A phenylalanine on one strand of the target, a bacterial SCP2 domain-containing protein, offers its aromatic ring to the binder, with methionines and glutamines on helices nearby. The binder is a 116-residue nanobody, and numbering runs sequentially along each chain.

Target sequence: MATFNDLKSGLETAFVPEGAEGVEATIQINIEDLTNFYVDINDGNLTVEEGEHADPGLTLTFDSQETMEKVFSGDQQAAMGAFMQGKVKFSGDMGLGQKLGSVFKAPE

Starting binder: QLQLVESGGGLVQAGGSLRLSCTASGSAALMGWFRQGPGKEREFVAVIVVSDGSAYYVDSVKGRFTISRDNAKNTLYLQMNSLKSEDTAVYYCAAIVMDPDNTRYWGKGTRVTVSS

This is the structural model for those sequences.
């Protein structure tokens, strides 16, 4: 939450390899005033690295950690609302963002 | 500049239906509908992802409203069924383009009045 290592550990814990079979996605995630990192999902394997990926399929820039958590919560309706409200900027294929909701276990 | 022109608003009885249309002058990555009721802030209603047609809704309209798009006509639709008085609002078509700033464009709006 406050650091990249916290975010990375959370994603690694929530990752569901069976839900990621046949999934290929590289998503750059930037959180203003916090951290930039990328998520690479390749056929059941997850990579989370701090910094900038050279060629992501989708780049998401969140105005806050709160907005990022809303988008990753598995509530796709709230997530799309945040996109339409301008709370997240994107470049690339928005369809790849849906992969994040399907390959991570929702809390509870 | 992307231009959005809405149509289809009007007066309708509660329980009735309306279909809103929005014709866009160019390409967008996301298209959707917002609404602003009397004395309220503009709120998200529905969005469609242009690349794959995935649709998403605010909870209060799920099962009653359907967003769709005719790619050939570059026209966005909102089918509104089982209308309630709280659906009374000016409905705005919105689009986000794939430019570095993700520029948002808005239509002028079309008024929907649901009488009970």
């Amino acid at each position: 939450m406050a650091t990249f290592n916290d975010l990375k550990s959370g994603l690694e814990t929530a990752f569901v390899p069976e839900g990621a079979e046949g999934v290929e996605a590289t998503i750059q995630i930037n959180i203003e005033d916090l951290t930039n990192f990328y998520v690479d999902i390749n056929d059941g394997n997850l990579t989370v690295e701090e910094g900038e990926h050279a060629d992501p399929g989708l780049t998401l820039t969140f105005d806050s950690q709160e907005t990022m958590e809303k988008v990753f919560s598995g509530d796709q309706q709230a997530a799309m609302g945040a996109f339409m409200q301008g709370k997240v900027k994107f470049s690339g294929d928005m369809g790849l963002g849906q992969k994040l909701g399907s390959v991570f276990k929702a809390p509870e | 500049q992307l231009q959005l022109v809405e149509s289809g608003g009007g007066l309708v009885q509660a329980g009735g239906s309306l279909r809103l249309s929005c014709t866009a002058s160019g390409s967008a990555a996301l298209m959707g509908w917002f609404r602003q009721g009397p004395g309220k802030e503009r709120e998200f209603v529905a969005v469609i992802v242009v690349s794959d047609g995935s649709a998403y809704y605010v909870d209060s309209v799920k099962g009653r409203f359907t967003i769709s798009r005719d790619n050939a006509k570059n026209t966005l639709y909102l089918q509104m069924n089982s209308l309630k008085s709280e659906d009374t609002a000016v409905y705005y078509c919105a689009a986000i383009v794939m430019d570095p700033d993700n520029t948002r464009y808005w239509g002028k709006g079309t008024r929907v009045t649901v009488s009970s």

All structures and binding effects here are computed estimates that no experiment has checked.

At the start, binder Ala29, Leu30, Ile96, Met98 and Asn102 surround that ring, target Phe90. Binder Phe34, Ala94, Ile96 and Arg104 meet target Met84, while binder Val47 touches target Met80. Each round alters the reference, meaning the best binder so far, and only improvements are carried forward.

## Round 1

Problem: Would glycine in place of Ser54 be a step backward?

Solution: No, it is a predicted step forward, and Gly54 joins the reference. Serine hydrogen-bonds to target Gln98, whereas glycine has no stable contact, so the contacts do not explain the gain. Glycine's backbone freedom may suit this loop.

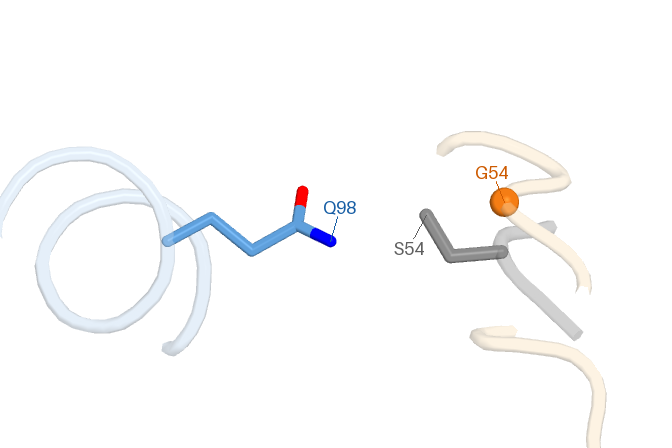
Glycine (orange) in place of Ser54 (gray), with target Gln98 (blue). The close-ups each come from a single predicted structure, whose polar contacts are dashed; the description keeps to bonds found in a majority of the models.

## Round 2

Problem: With leucine in place of Val47 and tryptophan in place of Asn102, does binding go down?

Solution: Yes, predicted binding falls sharply, and no reliable pose emerges. In the reference, Val47 touches target Met80, while Asn102 lies against target Lys89 and Phe90 and hydrogen-bonds to the latter's backbone. Either larger side chain could disturb that fit.

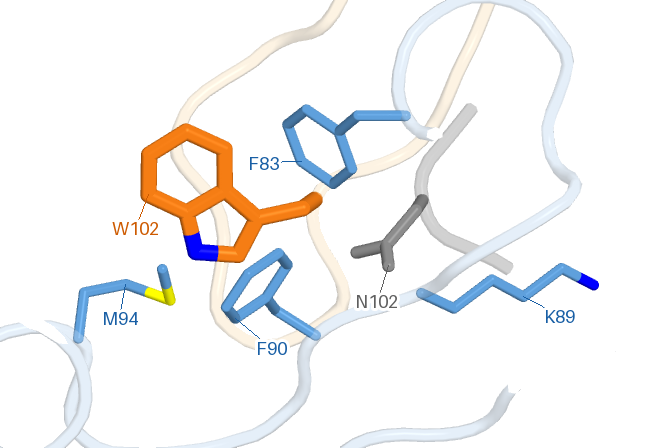
Tryptophan in place of Asn102, with target Phe83, Lys89, Phe90 and Met94.

## Round 3

Problem: Does tryptophan in place of Asn102, alone, weaken or strengthen the grip?

Solution: It weakens the predicted grip. Tryptophan meets target Phe83 and Phe90 but lacks asparagine's backbone hydrogen bond. The binder shifts, and its Ala29 and Leu30 leave Phe90, suggesting that the bulky ring fits only by displacing its neighbors.

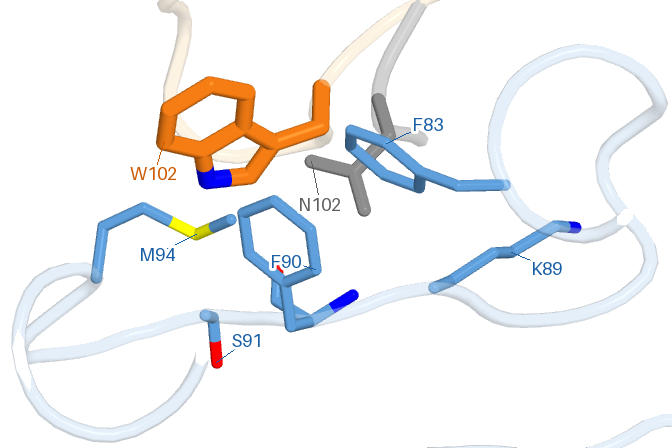
Tryptophan in place of Asn102, with target Phe83, Lys89, Phe90, Ser91 and Met94.

## Round 4

Problem: Tighter or looser binding with phenylalanine in place of Met98 and isoleucine in place of Asn102?

Solution: Much looser, by prediction, with no dependable placement. Both original residues touch target Phe90. Isoleucine's side chain cannot hydrogen-bond to that strand, though the rigid phenylalanine may also contribute.

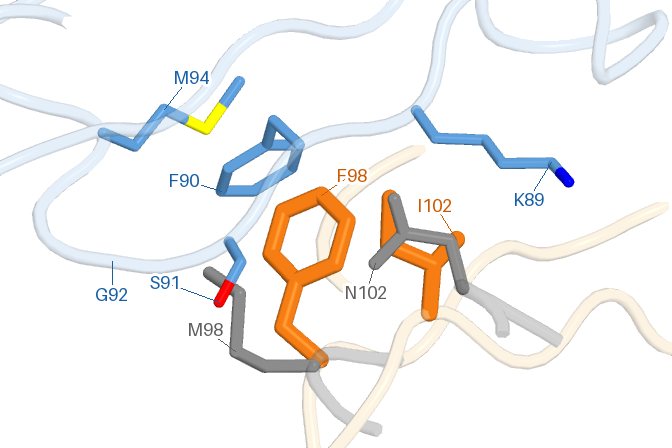
Isoleucine in place of Asn102 and phenylalanine in place of Met98, with target Lys89 through Gly92.

## Round 5

Problem: Is isoleucine in place of Leu30, with leucine in place of Arg104, beneficial, detrimental or neutral?

Solution: Strongly detrimental in the prediction, which leaves the pose uncertain. Leu30 rests on target Phe90, and Arg104 hydrogen-bonds to the backbone of target Met84. Altered branching, loss of the polar group, or both could be responsible.

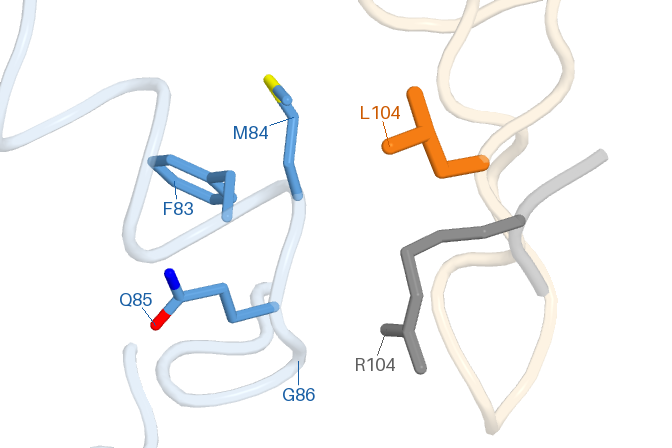
Leucine in place of Arg104, with target Phe83 through Gly86.

## Round 6

Problem: Would methionine in place of Val47 and tyrosine in place of Arg104 set the binder back?

Solution: Yes, modeled binding worsens greatly, and no convincing complex forms. The original residues meet target Met80 and Met84, respectively. A longer chain and a stiff ring may fit that helix poorly, but their effects cannot be separated.

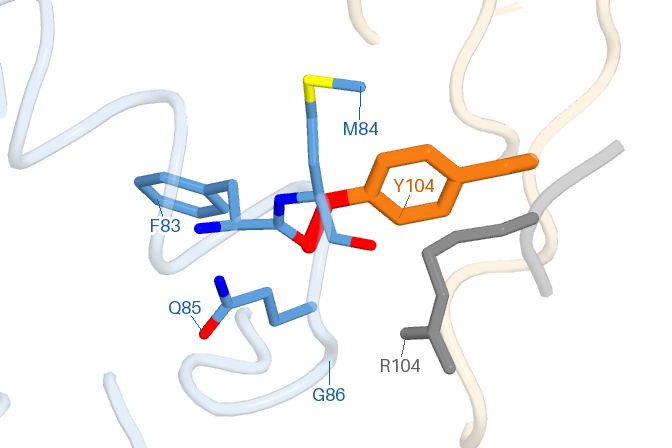
Tyrosine in place of Arg104, with target Phe83 through Gly86.

## Round 7

Problem: After valine in place of Leu30 and serine in place of Asn102, does binding drop?

Solution: Yes, computed binding drops steeply, without a trustworthy pose. Both substitutions shorten side chains that touch target Phe90, so they may fall short of its ring and backbone.

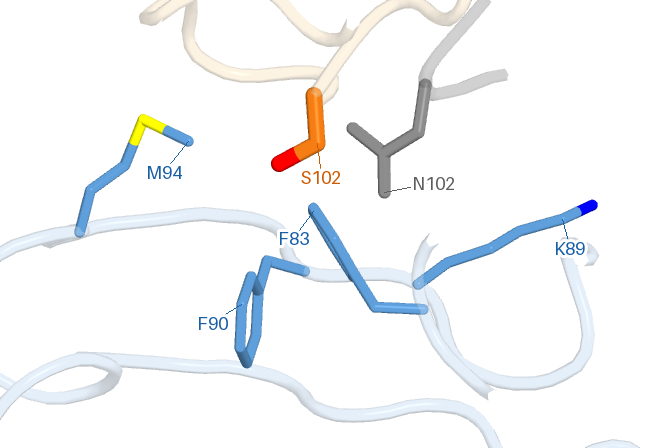
Serine in place of Asn102, with target Phe83, Lys89, Phe90 and Met94.

## Round 8

Problem: Do asparagine in place of Asp52 and valine in place of Tyr56 weaken or strengthen the hold?

Solution: They strengthen the predicted hold, and both enter the reference. Asn52 hydrogen-bonds to target Gln98, which aspartate only grazes. Val56 gives up tyrosine's packing and hydrogen bond there and just brushes target Gln76. The bond effectively changes hands, but neither substitution can take sole credit.

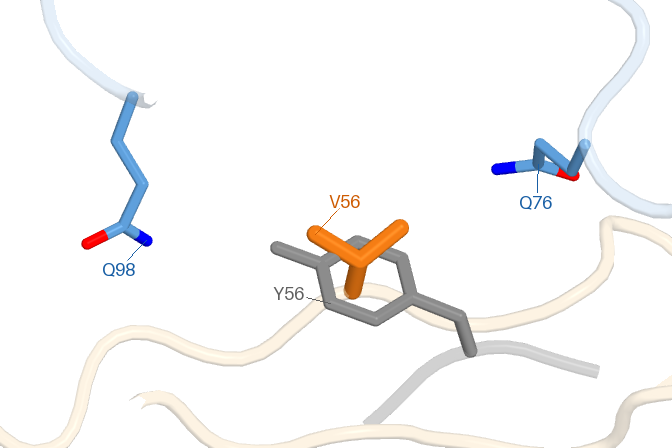
Valine in place of Tyr56, with target Gln76 and Gln98.

## Round 9

Problem: Tighter or looser with alanine in place of Leu30?

Solution: Far looser, as modeled. Leucine lies against target Phe90 and Met94, while alanine makes no lasting contact. A methyl group appears too short to reach this hydrophobic patch.

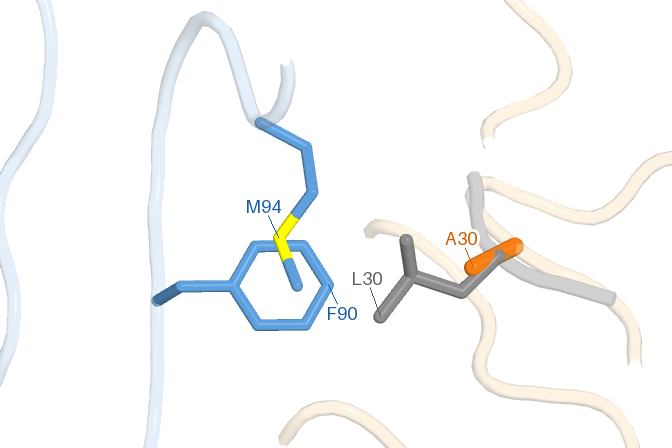
Alanine in place of Leu30, with target Phe90 and Met94.

## Round 10

Problem: Which label fits histidine in place of Val49 with isoleucine in place of Asn102: beneficial, detrimental or neutral?

Solution: Detrimental to predicted binding. The binder sits differently, and its residue 49 trades target Met94 for Met80 and a hydrogen bond to Gln76. Ile102 touches target Phe83, Lys89 and Phe90 but lacks the backbone hydrogen bond, which may help hold the reference orientation.

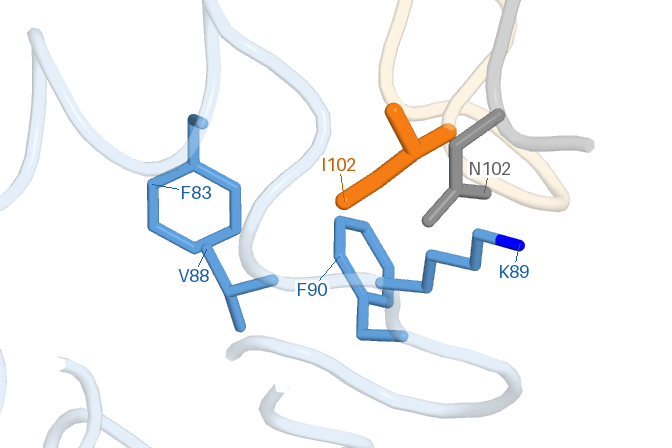
Isoleucine in place of Asn102, with target Phe83, Val88, Lys89 and Phe90.

## Round 11

Problem: Would arginine in place of Val56 be a step backward?

Solution: No, the prediction is more like standing still, and the reference keeps valine. Valine skims target Gln76, and arginine skims both Gln76 and Gln98. The added charge probably stays mostly in solvent.

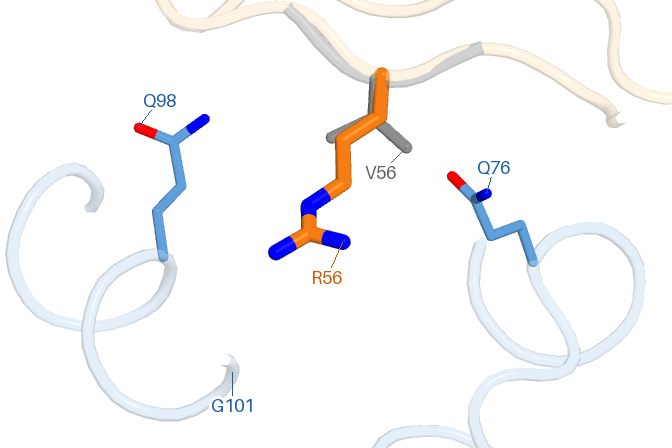
Arginine in place of Val56, with target Gln76, Gln98 and Gly101.

## Round 12

Problem: Does binding go down with threonine in place of Ala55 and arginine in place of Ile96?

Solution: Yes, predicted binding goes far down. Ile96 nestles against target Phe83, Met84 and Phe90. Arginine still touches the latter two and hydrogen-bonds to the backbones of target Phe83 and Val88, but burying its charge may be costly. Thr55 loses a faint contact with target Gln98 and could share the blame.

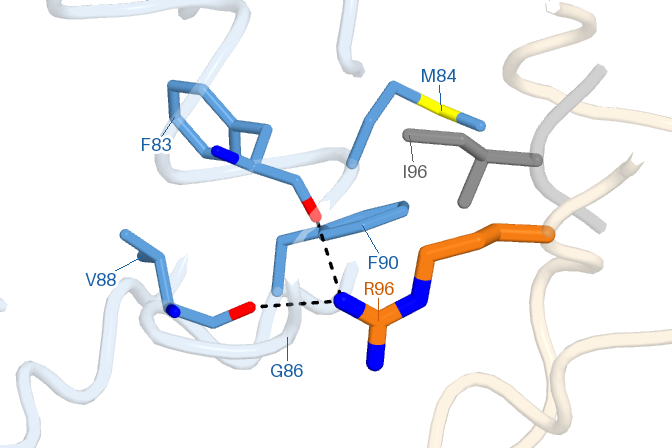
Arginine in place of Ile96, with target Phe83, Met84, Val88 and Phe90.

## Round 13

Problem: Do phenylalanine in place of Leu30 and leucine in place of Val49 weaken or strengthen the grip?

Solution: They greatly weaken the expected grip, leaving no credible pose. Both original residues touch target Met94, so enlarging them together may overcrowd it.

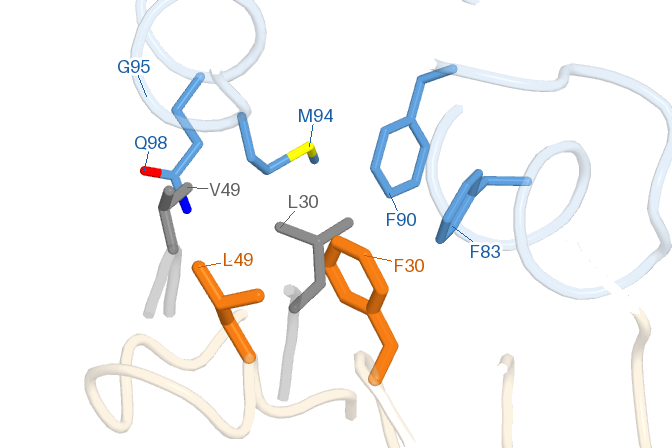
Phenylalanine in place of Leu30 and leucine in place of Val49, with target Phe83, Phe90 and Met94.

## Round 14

Problem: Tighter or looser with aspartate in place of Met98?

Solution: Neither, really, in the prediction, so the reference stands. Methionine touches target Phe90 and Ser91, and aspartate retains Phe90. Elsewhere, binder Phe44 gains packing against target Gln77. A long hydrophobic chain seems dispensable at binder position 98.

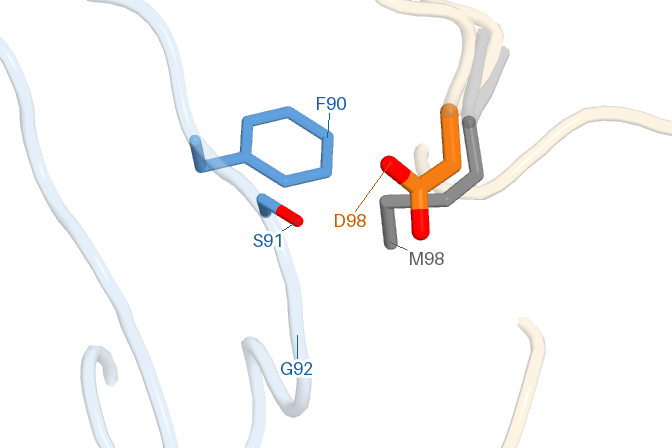
Aspartate in place of Met98, with target Phe90, Ser91 and Gly92.

## Round 15

Problem: Is methionine in place of Asn102 beneficial, detrimental or neutral?

Solution: Severely detrimental, as computed, and the binder cannot be placed reliably. Methionine lacks the amide that can hydrogen-bond to the backbone of target Phe90, and hydrophobic bulk apparently cannot compensate.

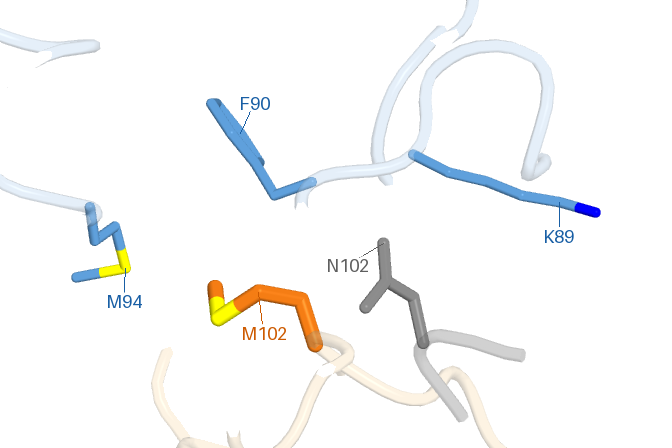
Methionine in place of Asn102, with target Lys89, Phe90 and Met94.

## Round 16

Problem: Would proline in place of Val47 and histidine in place of Ser51 be a setback?

Solution: Yes, predicted binding worsens greatly. Proline still touches target Met80, and histidine, like serine, only grazes the region around target Asp93. However, binder Leu30, Phe34 and Phe44 lose their respective contacts with target Met94, Met80 and Gln76. Proline may distort its strand, though histidine's part is unresolved.

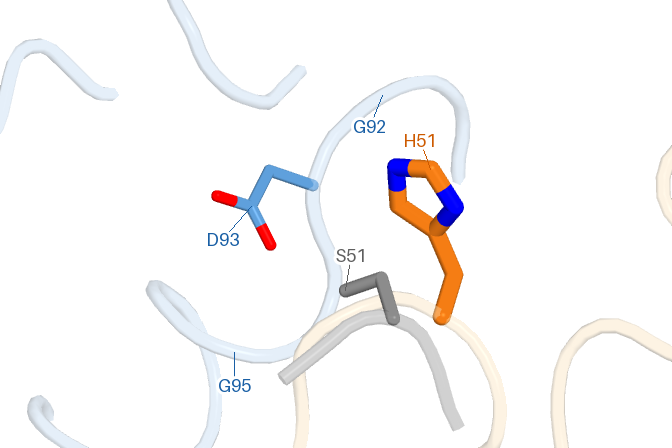
Histidine in place of Ser51, with target Gly92, Asp93 and Gly95.

## Round 17

Problem: With only phenylalanine in place of Leu30, does binding decline?

Solution: Yes, modeled binding declines sharply. The ring keeps target Phe90 and Met94 and adds Met80 and Phe83, but the pose moves. Binder Ala29, Phe34 and Phe44 lose target Phe90, Met80 and Gln76, respectively. Extra contact at one position seems to spoil the wider fit.

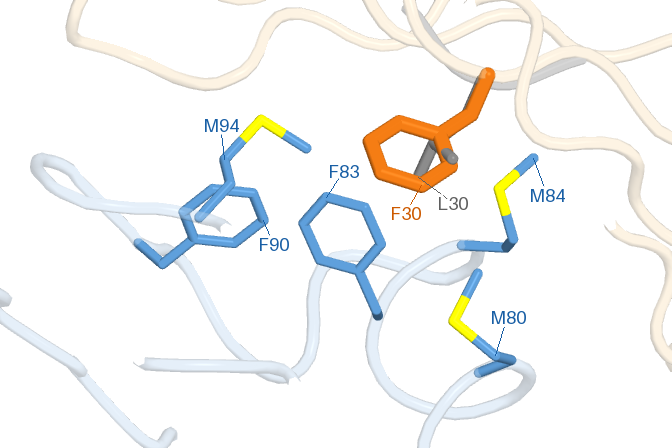
Phenylalanine in place of Leu30, the old binder overlaid on the new pose, with target Met80, Phe83, Phe90 and Met94.

## Round 18

Problem: Do aspartate in place of Met98 and lysine in place of Arg104 weaken or strengthen the hold?

Solution: They strengthen the predicted hold, and both join the reference. Asp98 keeps target Phe90, loses Ser91 and hydrogen-bonds to the backbone of Gly92. Lys104 stays against target Met84 but drops arginine's bonds to the Phe83 and Val88 backbones. Binder Phe44 and Val58 gain packing against target Gln77. Since aspartate alone is neutral, the gain probably comes from lysine or the pairing.

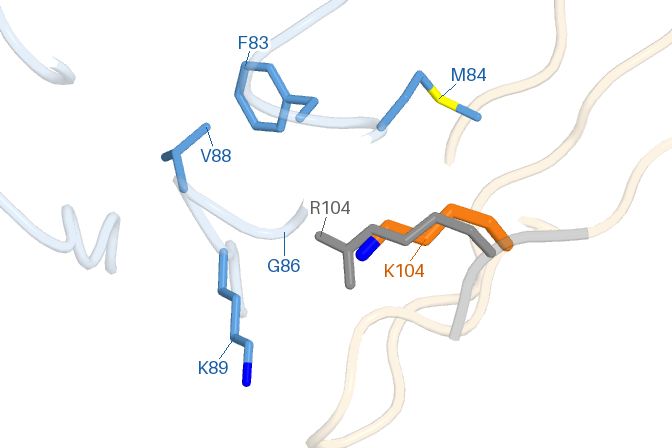
Lysine in place of Arg104, with target Phe83, Met84, Gly86 and Val88.

## Round 19

Problem: Tighter or looser with isoleucine in place of Ala29 and methionine in place of Val56?

Solution: Much looser, by prediction. Ile29 still meets target Phe90, while Met56 only brushes target Gln76, where valine now packs. Binder Asp101 gains a salt bridge to target Lys89, but binder Leu30, Ser51 and Asp98 lose contacts with target Met94, Asp93 and Phe90, respectively. Added bulk at either position may unsettle them.

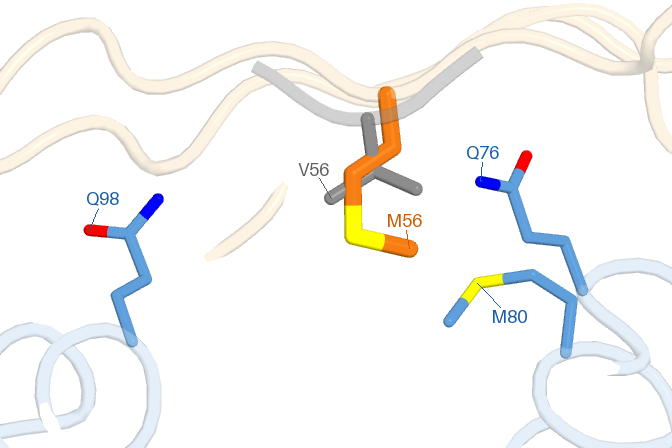
Methionine in place of Val56, with target Gln76, Met80 and Gln98.

## What this target wants

The best design comes from round 18 and carries Asn52, Gly54, Val56, Asp98 and Lys104. It is predicted to bind far better than the start, with moderate confidence in its interface.

Final binder: QLQLVESGGGLVQAGGSLRLSCTASGSAALMGWFRQGPGKEREFVAVIVVSNGGAVYVDSVKGRFTISRDNAKNTLYLQMNSLKSEDTAVYYCAAIVDDPDNTKYWGKGTRVTVSS

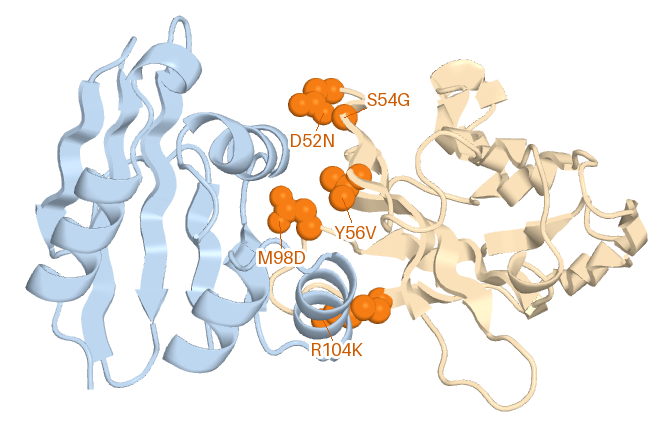
The final complex, with the target pale blue, the binder pale orange and side chains differing from the start as orange spheres.

The predictions favor a closely fitted hydrophobic surface over target Phe90, Met94, Met80 and Met84, supplied by binder Ala29, Leu30, Val47, Val49 and Ile96 and the unvaried aromatics Phe34, Phe44 and Trp106. The clearest preferences are leucine at binder position 30, where alanine and phenylalanine both fare far worse, and asparagine at 102, which hydrogen-bonds to the target's strand.

The binder's periphery appears more forgiving. Glycine is favored at 54, valine or arginine serves at 56, and methionine or aspartate at 98. Asn52 is favored together with Val56, and Lys104 together with Asp98.

The predictions discourage resizing Leu30 or trading the amide of Asn102 for hydrophobic bulk. Less certainly, because the evidence comes from paired substitutions, they also discourage arginine at binder position 96, proline at 47, and larger side chains at 29, 47 and 49.